# Minibinder design against a Salinisphaera VapC family toxin

The target was a type II toxin-antitoxin system VapC family toxin from Salinisphaera, possibly one domain of it.

Target sequence: MLFWDACAVIYFVDNIEPWASRLSARLLELDSRFSGHAVSELSLLECRIKPLREQNAAVLAAYDRFFSRKDLLQVPVNKAVILEAARVRAAYNLKTPDAFQAASALSLAGEVLFVTNDRCFDKVLGLRTEIIE

Starting binder: MTFEELKRLYERLERIIERRGARGGTLRIFRDQVARFLPPYAADVPIPDGAFRRFERLARHLDEIEAADA

Modelled complex:
């Protein structure tokens, strides 16, 4: 399972370079090992802020298409995730949105690779990270 | 990359995705990205240079898949 941090979704869907190209290349390299994709439901909020502020209907539609995929696992922001995010924030001093992203990924069973450009996630024990440099 | 090349890339993706079934998740994500620059979703919108390079990399990846499947 590839779990996408909100920034990874933003870079990929909004075509923000250099991360869009780096993420695309890495996703193709991982295609032979991973077929499942997951996000936090919190990423709906994080992705839509800038295009709502800018009234960018085309980018909003692109996010709607991405999040409407039936093969995309969307981890709900439920009580278990909230409590885990509190623990992660307390233990690793992550900002609250980052703590929710990590907690959502940690809630998944099986092999999970956390895709992000932010090294702050490297310190989270139990979180296997793929850093898009 | 031309519009015709992009349309052929999309059609190629569709065929490979169909063969892969459940293992086609990543390629379905890329297919949706390619579709953004094809009718009915985009008419006469220029493809950004970065998107060209990403789609060319995608085409090479499909070459590798088809070579392995041969």
């Amino acid at each position: 399972m590839l779990f996408w941090d909100a920034c990874a979704v933003i870079y990929f869907v909004d075509n923000i370079e250099p991360w869009a190209s780096r993420l695309s290349a890495r996703l193709l390299e991982l295609d032979s090992r991973f077929s499942g994709h997951a996000v936090s439901e919190l990423s709906l909020l994080e992705c839509r802020i800038k295009p709502l502020r800018e009234q960018n209907a085309a980018v909003l539609a692109a996010y709607d298409r991405f999040f409407s995929r039936k093969d995309l696992l969307q981890v709900p922001v439920n009580k278990a995730v909230i409590l885990e995010a509190a623990r992660v924030r307390a233990a690793y001093n992550l900002k609250t949105p980052d703590a929710f992203q990590a907690a959502s990924a940690l809630s998944l069973a099986g092999e999970v690779l956390f895709v992000t450009n932010d090294r702050c996630f490297d310190k989270v024990l139990g979180l296997r990270t793929e850093i898009i440099e | 990359m031309t519009f015709e090349e992009l349309k052929r890339l999309y059609e190629r993706l569709e065929r490979i995705i169909e063969r892969r079934g459940a293992r086609g998740g990543t390629l379905r994500i890329f297919r949706d990205q390619v579709a953004r620059f094809l009718p009915p979703y985009a008419a006469d919108v220029p493809i950004p240079d970065g998107a060209f390079r990403r789609f060319e990399r995608l085409a090479r990846h499909l070459d590798e898949i088809e070579a392995a499947d041969a």

All structures and binding effects described here were computed, not measured.

## 1. T26I/D32F/L58M

Binder T26 lay against target L27 and D31 and hydrogen-bonded to H37, while binder D32 paired with target R69 and L58 touched target L28. Predicted affinity fell sharply, so the starting design remained the parent. No reliable binding pose emerged. Removing two polar anchors together may have been responsible.

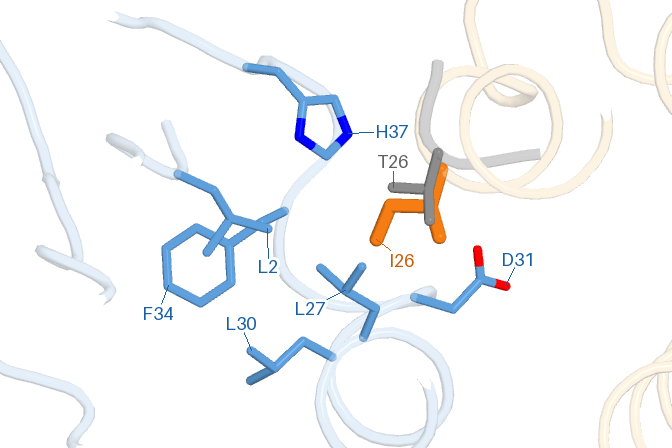
T26I near target L27, D31 and H37, with the old side chain gray, the new one orange and target residues blue. These views use one predicted model apiece and draw its polar contacts as dashes; only those that persist from model to model count as bonds in the text.

## 2. G25F/F30L/L58R

Binder G25 grazed the target around H37, F30 nestled among target F12, S24, L27 and L28, and L58 met L28. The changes brought a large decrease in predicted affinity. F25 reached target W4, H37 and L72, and R58 hydrogen-bonded to S24, but the binder shifted and L30 had no lasting contact. The new bulk may have displaced helix 2.

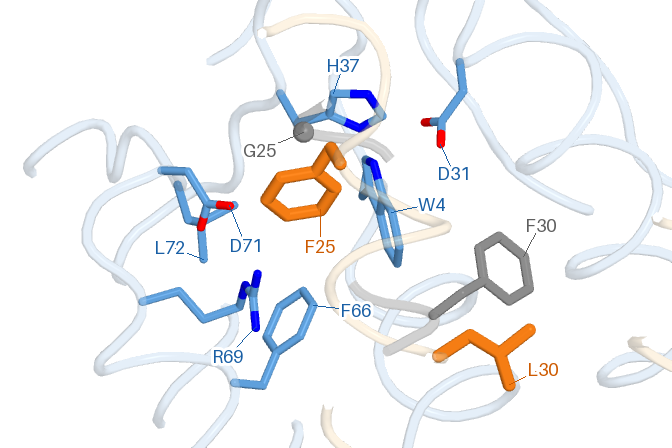
G25F and F30L with target W4, D31, H37 and R69.

## 3. L13T/R53K/R57L

Binder L13 and R53 had no persistent target contacts, whereas R57 rested on target A25 and L28. Predicted affinity was essentially unchanged, and the parent was kept. K53 touched target S21 and L57 retained A25, suggesting that this edge did not require arginine.

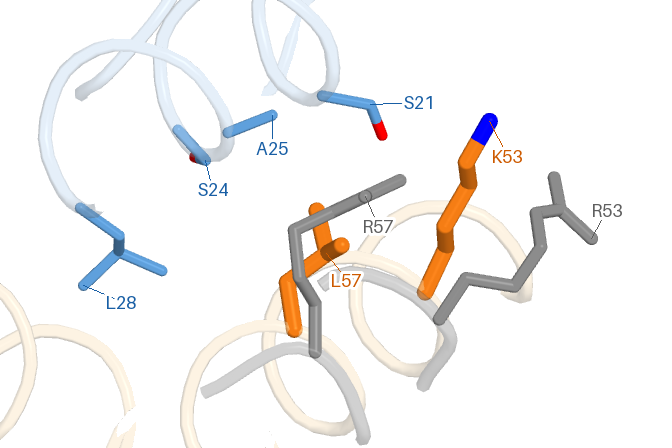
R57L and R53K beside target S21, A25 and L28.

## 4. I29Y/Q33L/R54H

Binder I29 sat among target W4, F12, H37 and R69, and Q33 touched F12. Binder R54 lay along target A20, S21 and S24, bonding to N15 and E17. Predicted affinity dropped steeply. L33 kept F12, but Y29 traded W4 for F66 and H54 lacked the E17 salt bridge. Tyrosine may have fitted poorly in the isoleucine's pocket, though its effect was not isolated.

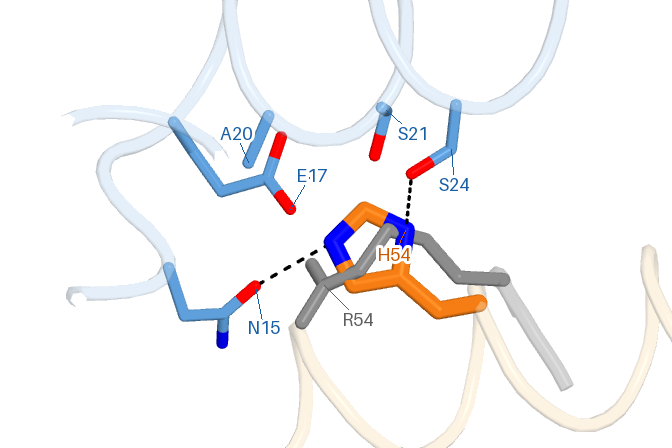
R54H with target N15, E17, S21 and S24.

## 5. T26G/I29L/R36P

Binder T26 held target H37, I29 occupied the pocket by W4 and F12, and R36 hydrogen-bonded to the target's V13 backbone. A large loss of predicted affinity followed, with no dependable pose. Glycine and proline both disfavor helices, so helix 2 may have been destabilized as well as deprived of contacts.

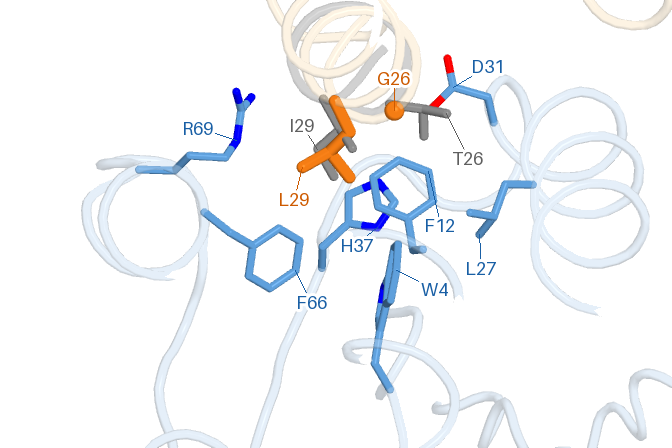
I29L and T26G near target W4, F12, D31 and H37.

## 6. R28E/Q33V/I65Y

Binder R28 formed a salt bridge with target D71 and a backbone hydrogen bond with R69. Binder Q33 touched target F12, and I65 brushed D31. Predicted affinity decreased greatly. V33 kept F12 and Y65 made no stable contact. E28 preserved the backbone bond but lost D71, making charge reversal beside that aspartate a plausible cause.

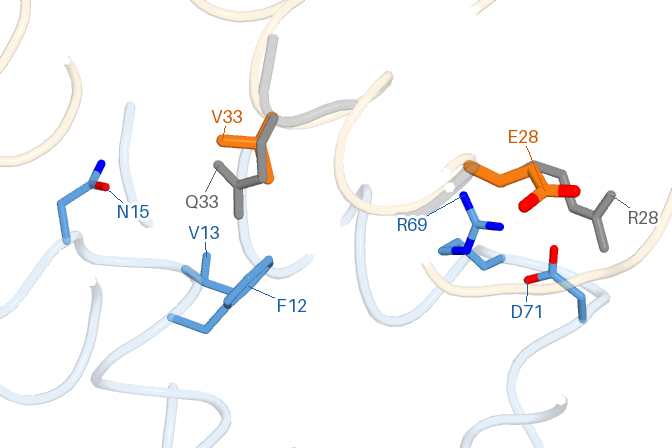
R28E and Q33V with target F12, R69 and D71.

## 7. Q33M/R36F/L58F

Binder Q33 and L58 contacted target F12 and L28 respectively, and R36 bonded to the V13 backbone close to target R65. This step lowered predicted affinity substantially. M33 and F58 kept their partners, and F36 lay against R65 without the V13 bond. The binder moved and I29 left target W4, perhaps because the aromatic rings seated it differently.

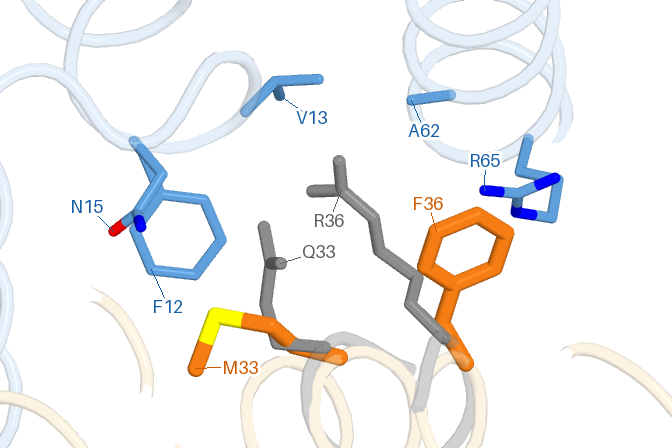
R36F and Q33M near target F12, V13 and R65.

## 8. T26S/R57V/E66D

Binder T26 touched target L27, D31 and H37, R57 covered A25 and L28, and E66 had no regular partner. Predicted affinity was much lower. S26 hydrogen-bonded to target D31 and H37, and V57 kept A25, but both S26 and binder F30 lost target L27. Threonine's methyl group may therefore matter alongside its hydroxyl.

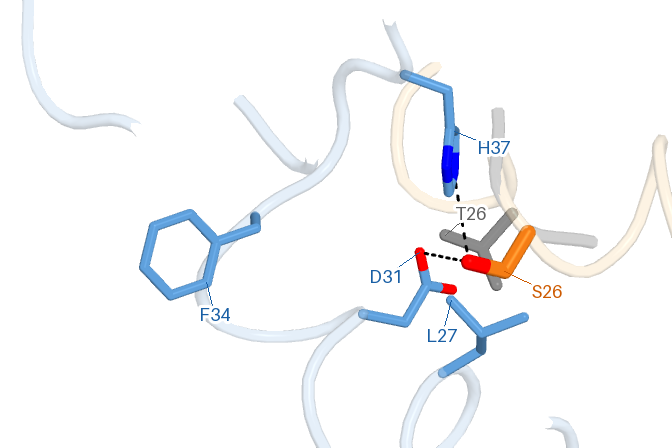
T26S among target L27, D31, F34 and H37.

## 9. G24A/Q33L/R57L

Binder G24 made no sustained target contact, Q33 leaned on target F12, and R57 on A25 and L28. Predicted affinity increased, and this design became the parent. A24 stayed clear of the target, L33 only brushed F12, and L57 retained A25. Elsewhere, binder T26 added a backbone bond to target H37, binder L27 reached D31, and R54 gained the F12 backbone while losing E17. Alanine may have steadied helix 2, but no single change could be credited.

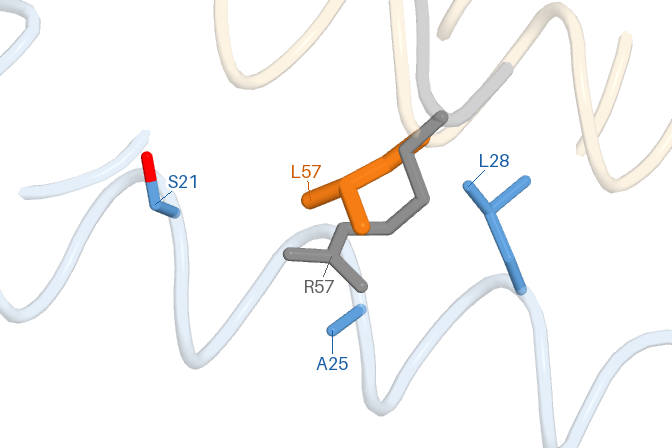
R57L beside target S21, A25 and L28.

## 10. G25E/F30N/G50E

Binder G25 skimmed target H37 and D71, F30 filled the patch between F12 and L28, and G50 lay lightly by N15, E17 and S21. The result was a steep decline in predicted affinity. E25 pressed against target D71, N30 scarcely reached its patch, and E50 had no steady partner. Charge repulsion and lost hydrophobic packing probably both contributed.

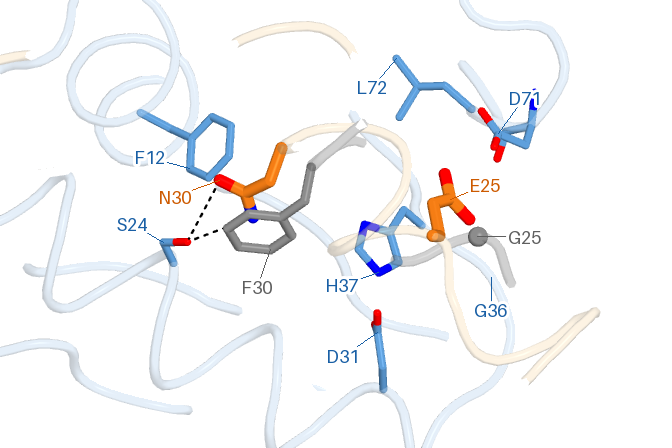
G25E and F30N with target F12, S24, H37 and D71.

## 11. L27Y/F30L/A51I

Binder L27 touched target D31, F30 spanned F12, S24, L27 and L28, and A51 grazed N15. Predicted affinity decreased. Y27 contacted target L28 instead, and I51 settled against N15. L30 kept three partners but missed target L27, suggesting that leucine filled the site less completely.

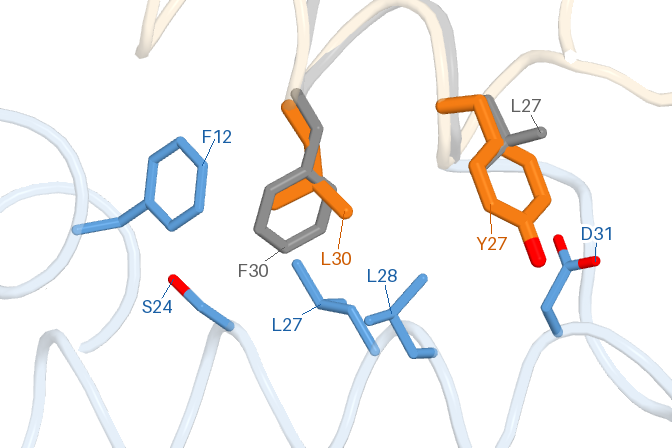
F30L and L27Y near target F12, L27, L28 and D31.

## 12. R20Y/F30Y/L58F

Binder R20 formed a salt bridge with target D31, while F30 and L58 shared target L28, with F30 also reaching F12, S24 and L27. Predicted affinity went down sharply. Y20 had no persistent contact, and F58 made only glancing ones. Y30 hydrogen-bonded to the target backbone at S24 and L28 but lost L27, so its hydroxyl may have pulled the ring out of position.

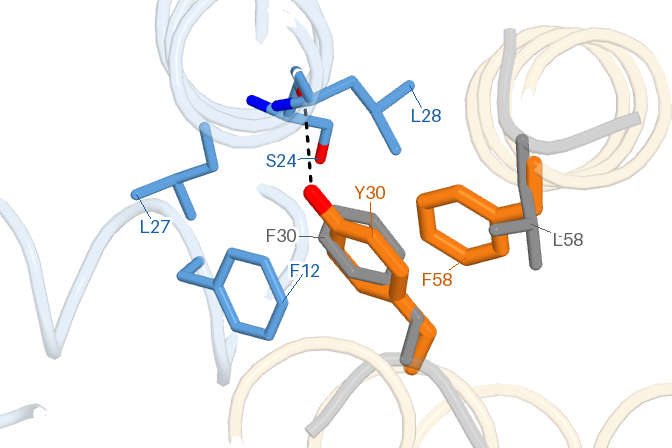
F30Y and L58F with target F12, S24, L27 and L28.

## 13. R20K/T26I/R54F

Binder R20 paired with target D31, T26 bonded twice to H37, and R54 bonded to N15, S24 and the F12 backbone. The loss of predicted affinity was large, and the binder could not be placed confidently. Neither isoleucine nor phenylalanine has a side chain able to hydrogen-bond, which likely weakened two anchors at once.

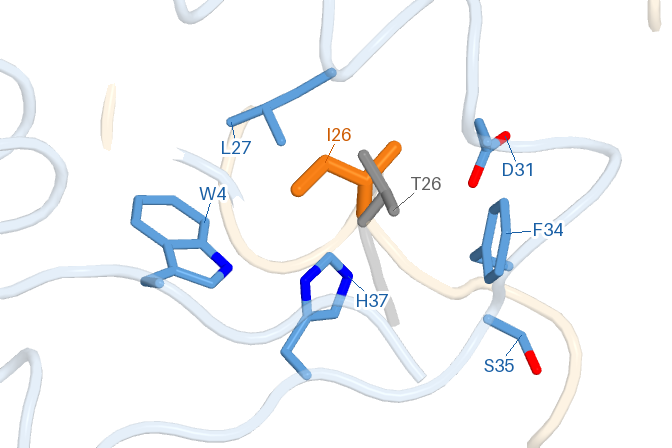
T26I near target L27, D31 and H37.

## 14. R20K/A22E/Y41L

Binder R20 was salt-bridged to target D31, while A22 and Y41 just reached target S35 and R65 respectively. Predicted affinity held about level, leaving the step 9 parent in place. K20 lost the bridge, E22 still grazed S35, and L41 packed against R65. The bridge thus appeared dispensable, unless the new packing offset its loss.

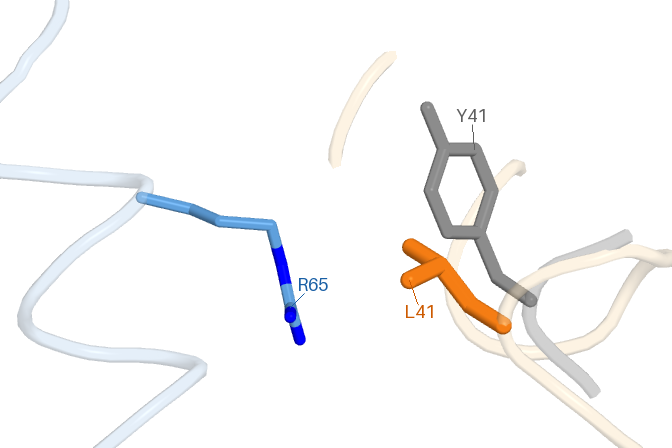
Y41L beside target R65.

## 15. R20N/F30Y/A51N

Binder R20 engaged target D31, F30 sat between F12, S24, L27 and L28, and A51 brushed N15. Predicted affinity fell far below the parent's. N20 had no stable partner, and N51 remained marginal. Y30 hydrogen-bonded to target S24 but again lost L27. Since step 14 had tolerated losing the D31 bridge, tyrosine was the likelier cause.

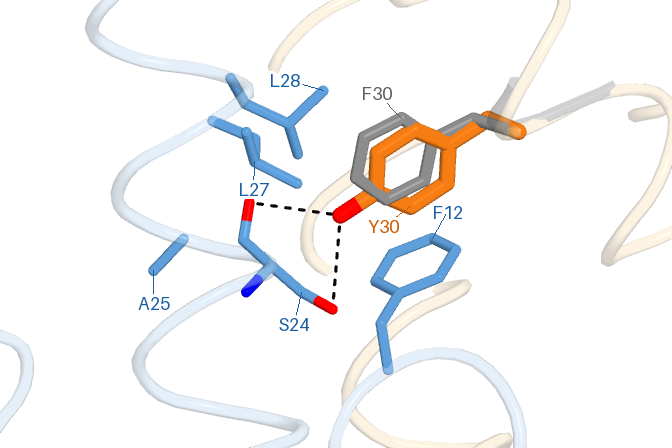
F30Y among target F12, S24, L27 and L28.

## 16. P39A/A51V/L62V

Binder P39 and L62 had no consistent target contacts, and A51 lightly touched target N15. Predicted affinity rose, and the changes were kept. V51 packed against N15 and binder R36 gained target A62, while A39 and V62 stayed off the interface. Closer packing or a more regular helix 2 without proline could explain the gain; the step did not separate them.

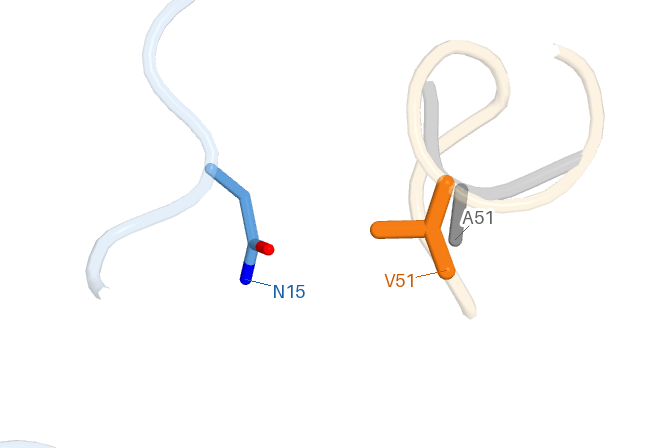
A51V beside target N15.

## The best design

The best design carried G24A/Q33L/R57L and P39A/A51V/L62V. Its predicted affinity was far higher than the starting binder's, and its interface was modelled with confidence.

Final sequence: MTFEELKRLYERLERIIERRGARAGTLRIFRDLVARFLAPYAADVPIPDGVFRRFELLARHVDEIEAADA

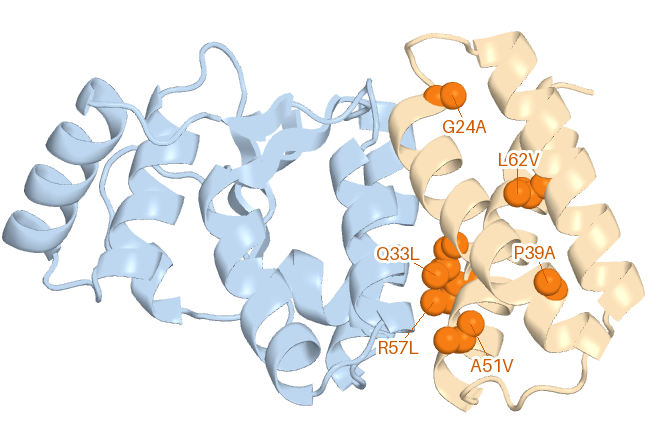
The final complex, with the target pale blue, the binder pale orange and side chains that differ from the start as orange spheres.

## What the target wants

Every step combined three changes, so preferences at single positions are inferences. The predictions favor a hydrophobic center on binder helix 2, with I29 against target W4, F12 and H37, and F30 against F12, S24, L27 and L28. Every replacement of F30 lost target L27, even when it added hydrogen bonds. At binder position 26 they favor threonine, which both bonded to target H37 and packed against L27.

Around that center, the favored designs kept binder R28 paired with target D71, D32 with R69, and R36 with the V13 backbone. On helix 3 they kept R54 bonded to target F12, N15 and S24, L58 against L28, and H61 bonded to D31. Modest aliphatic side chains suited binder positions 51 and 57, facing target N15 and A25, while R20 and R53 seemed replaceable.

The predictions argue against acidic residues near target D71, bulk at binder position 25, larger side chains at 29 and 58, and new glycines or prolines within helix 2.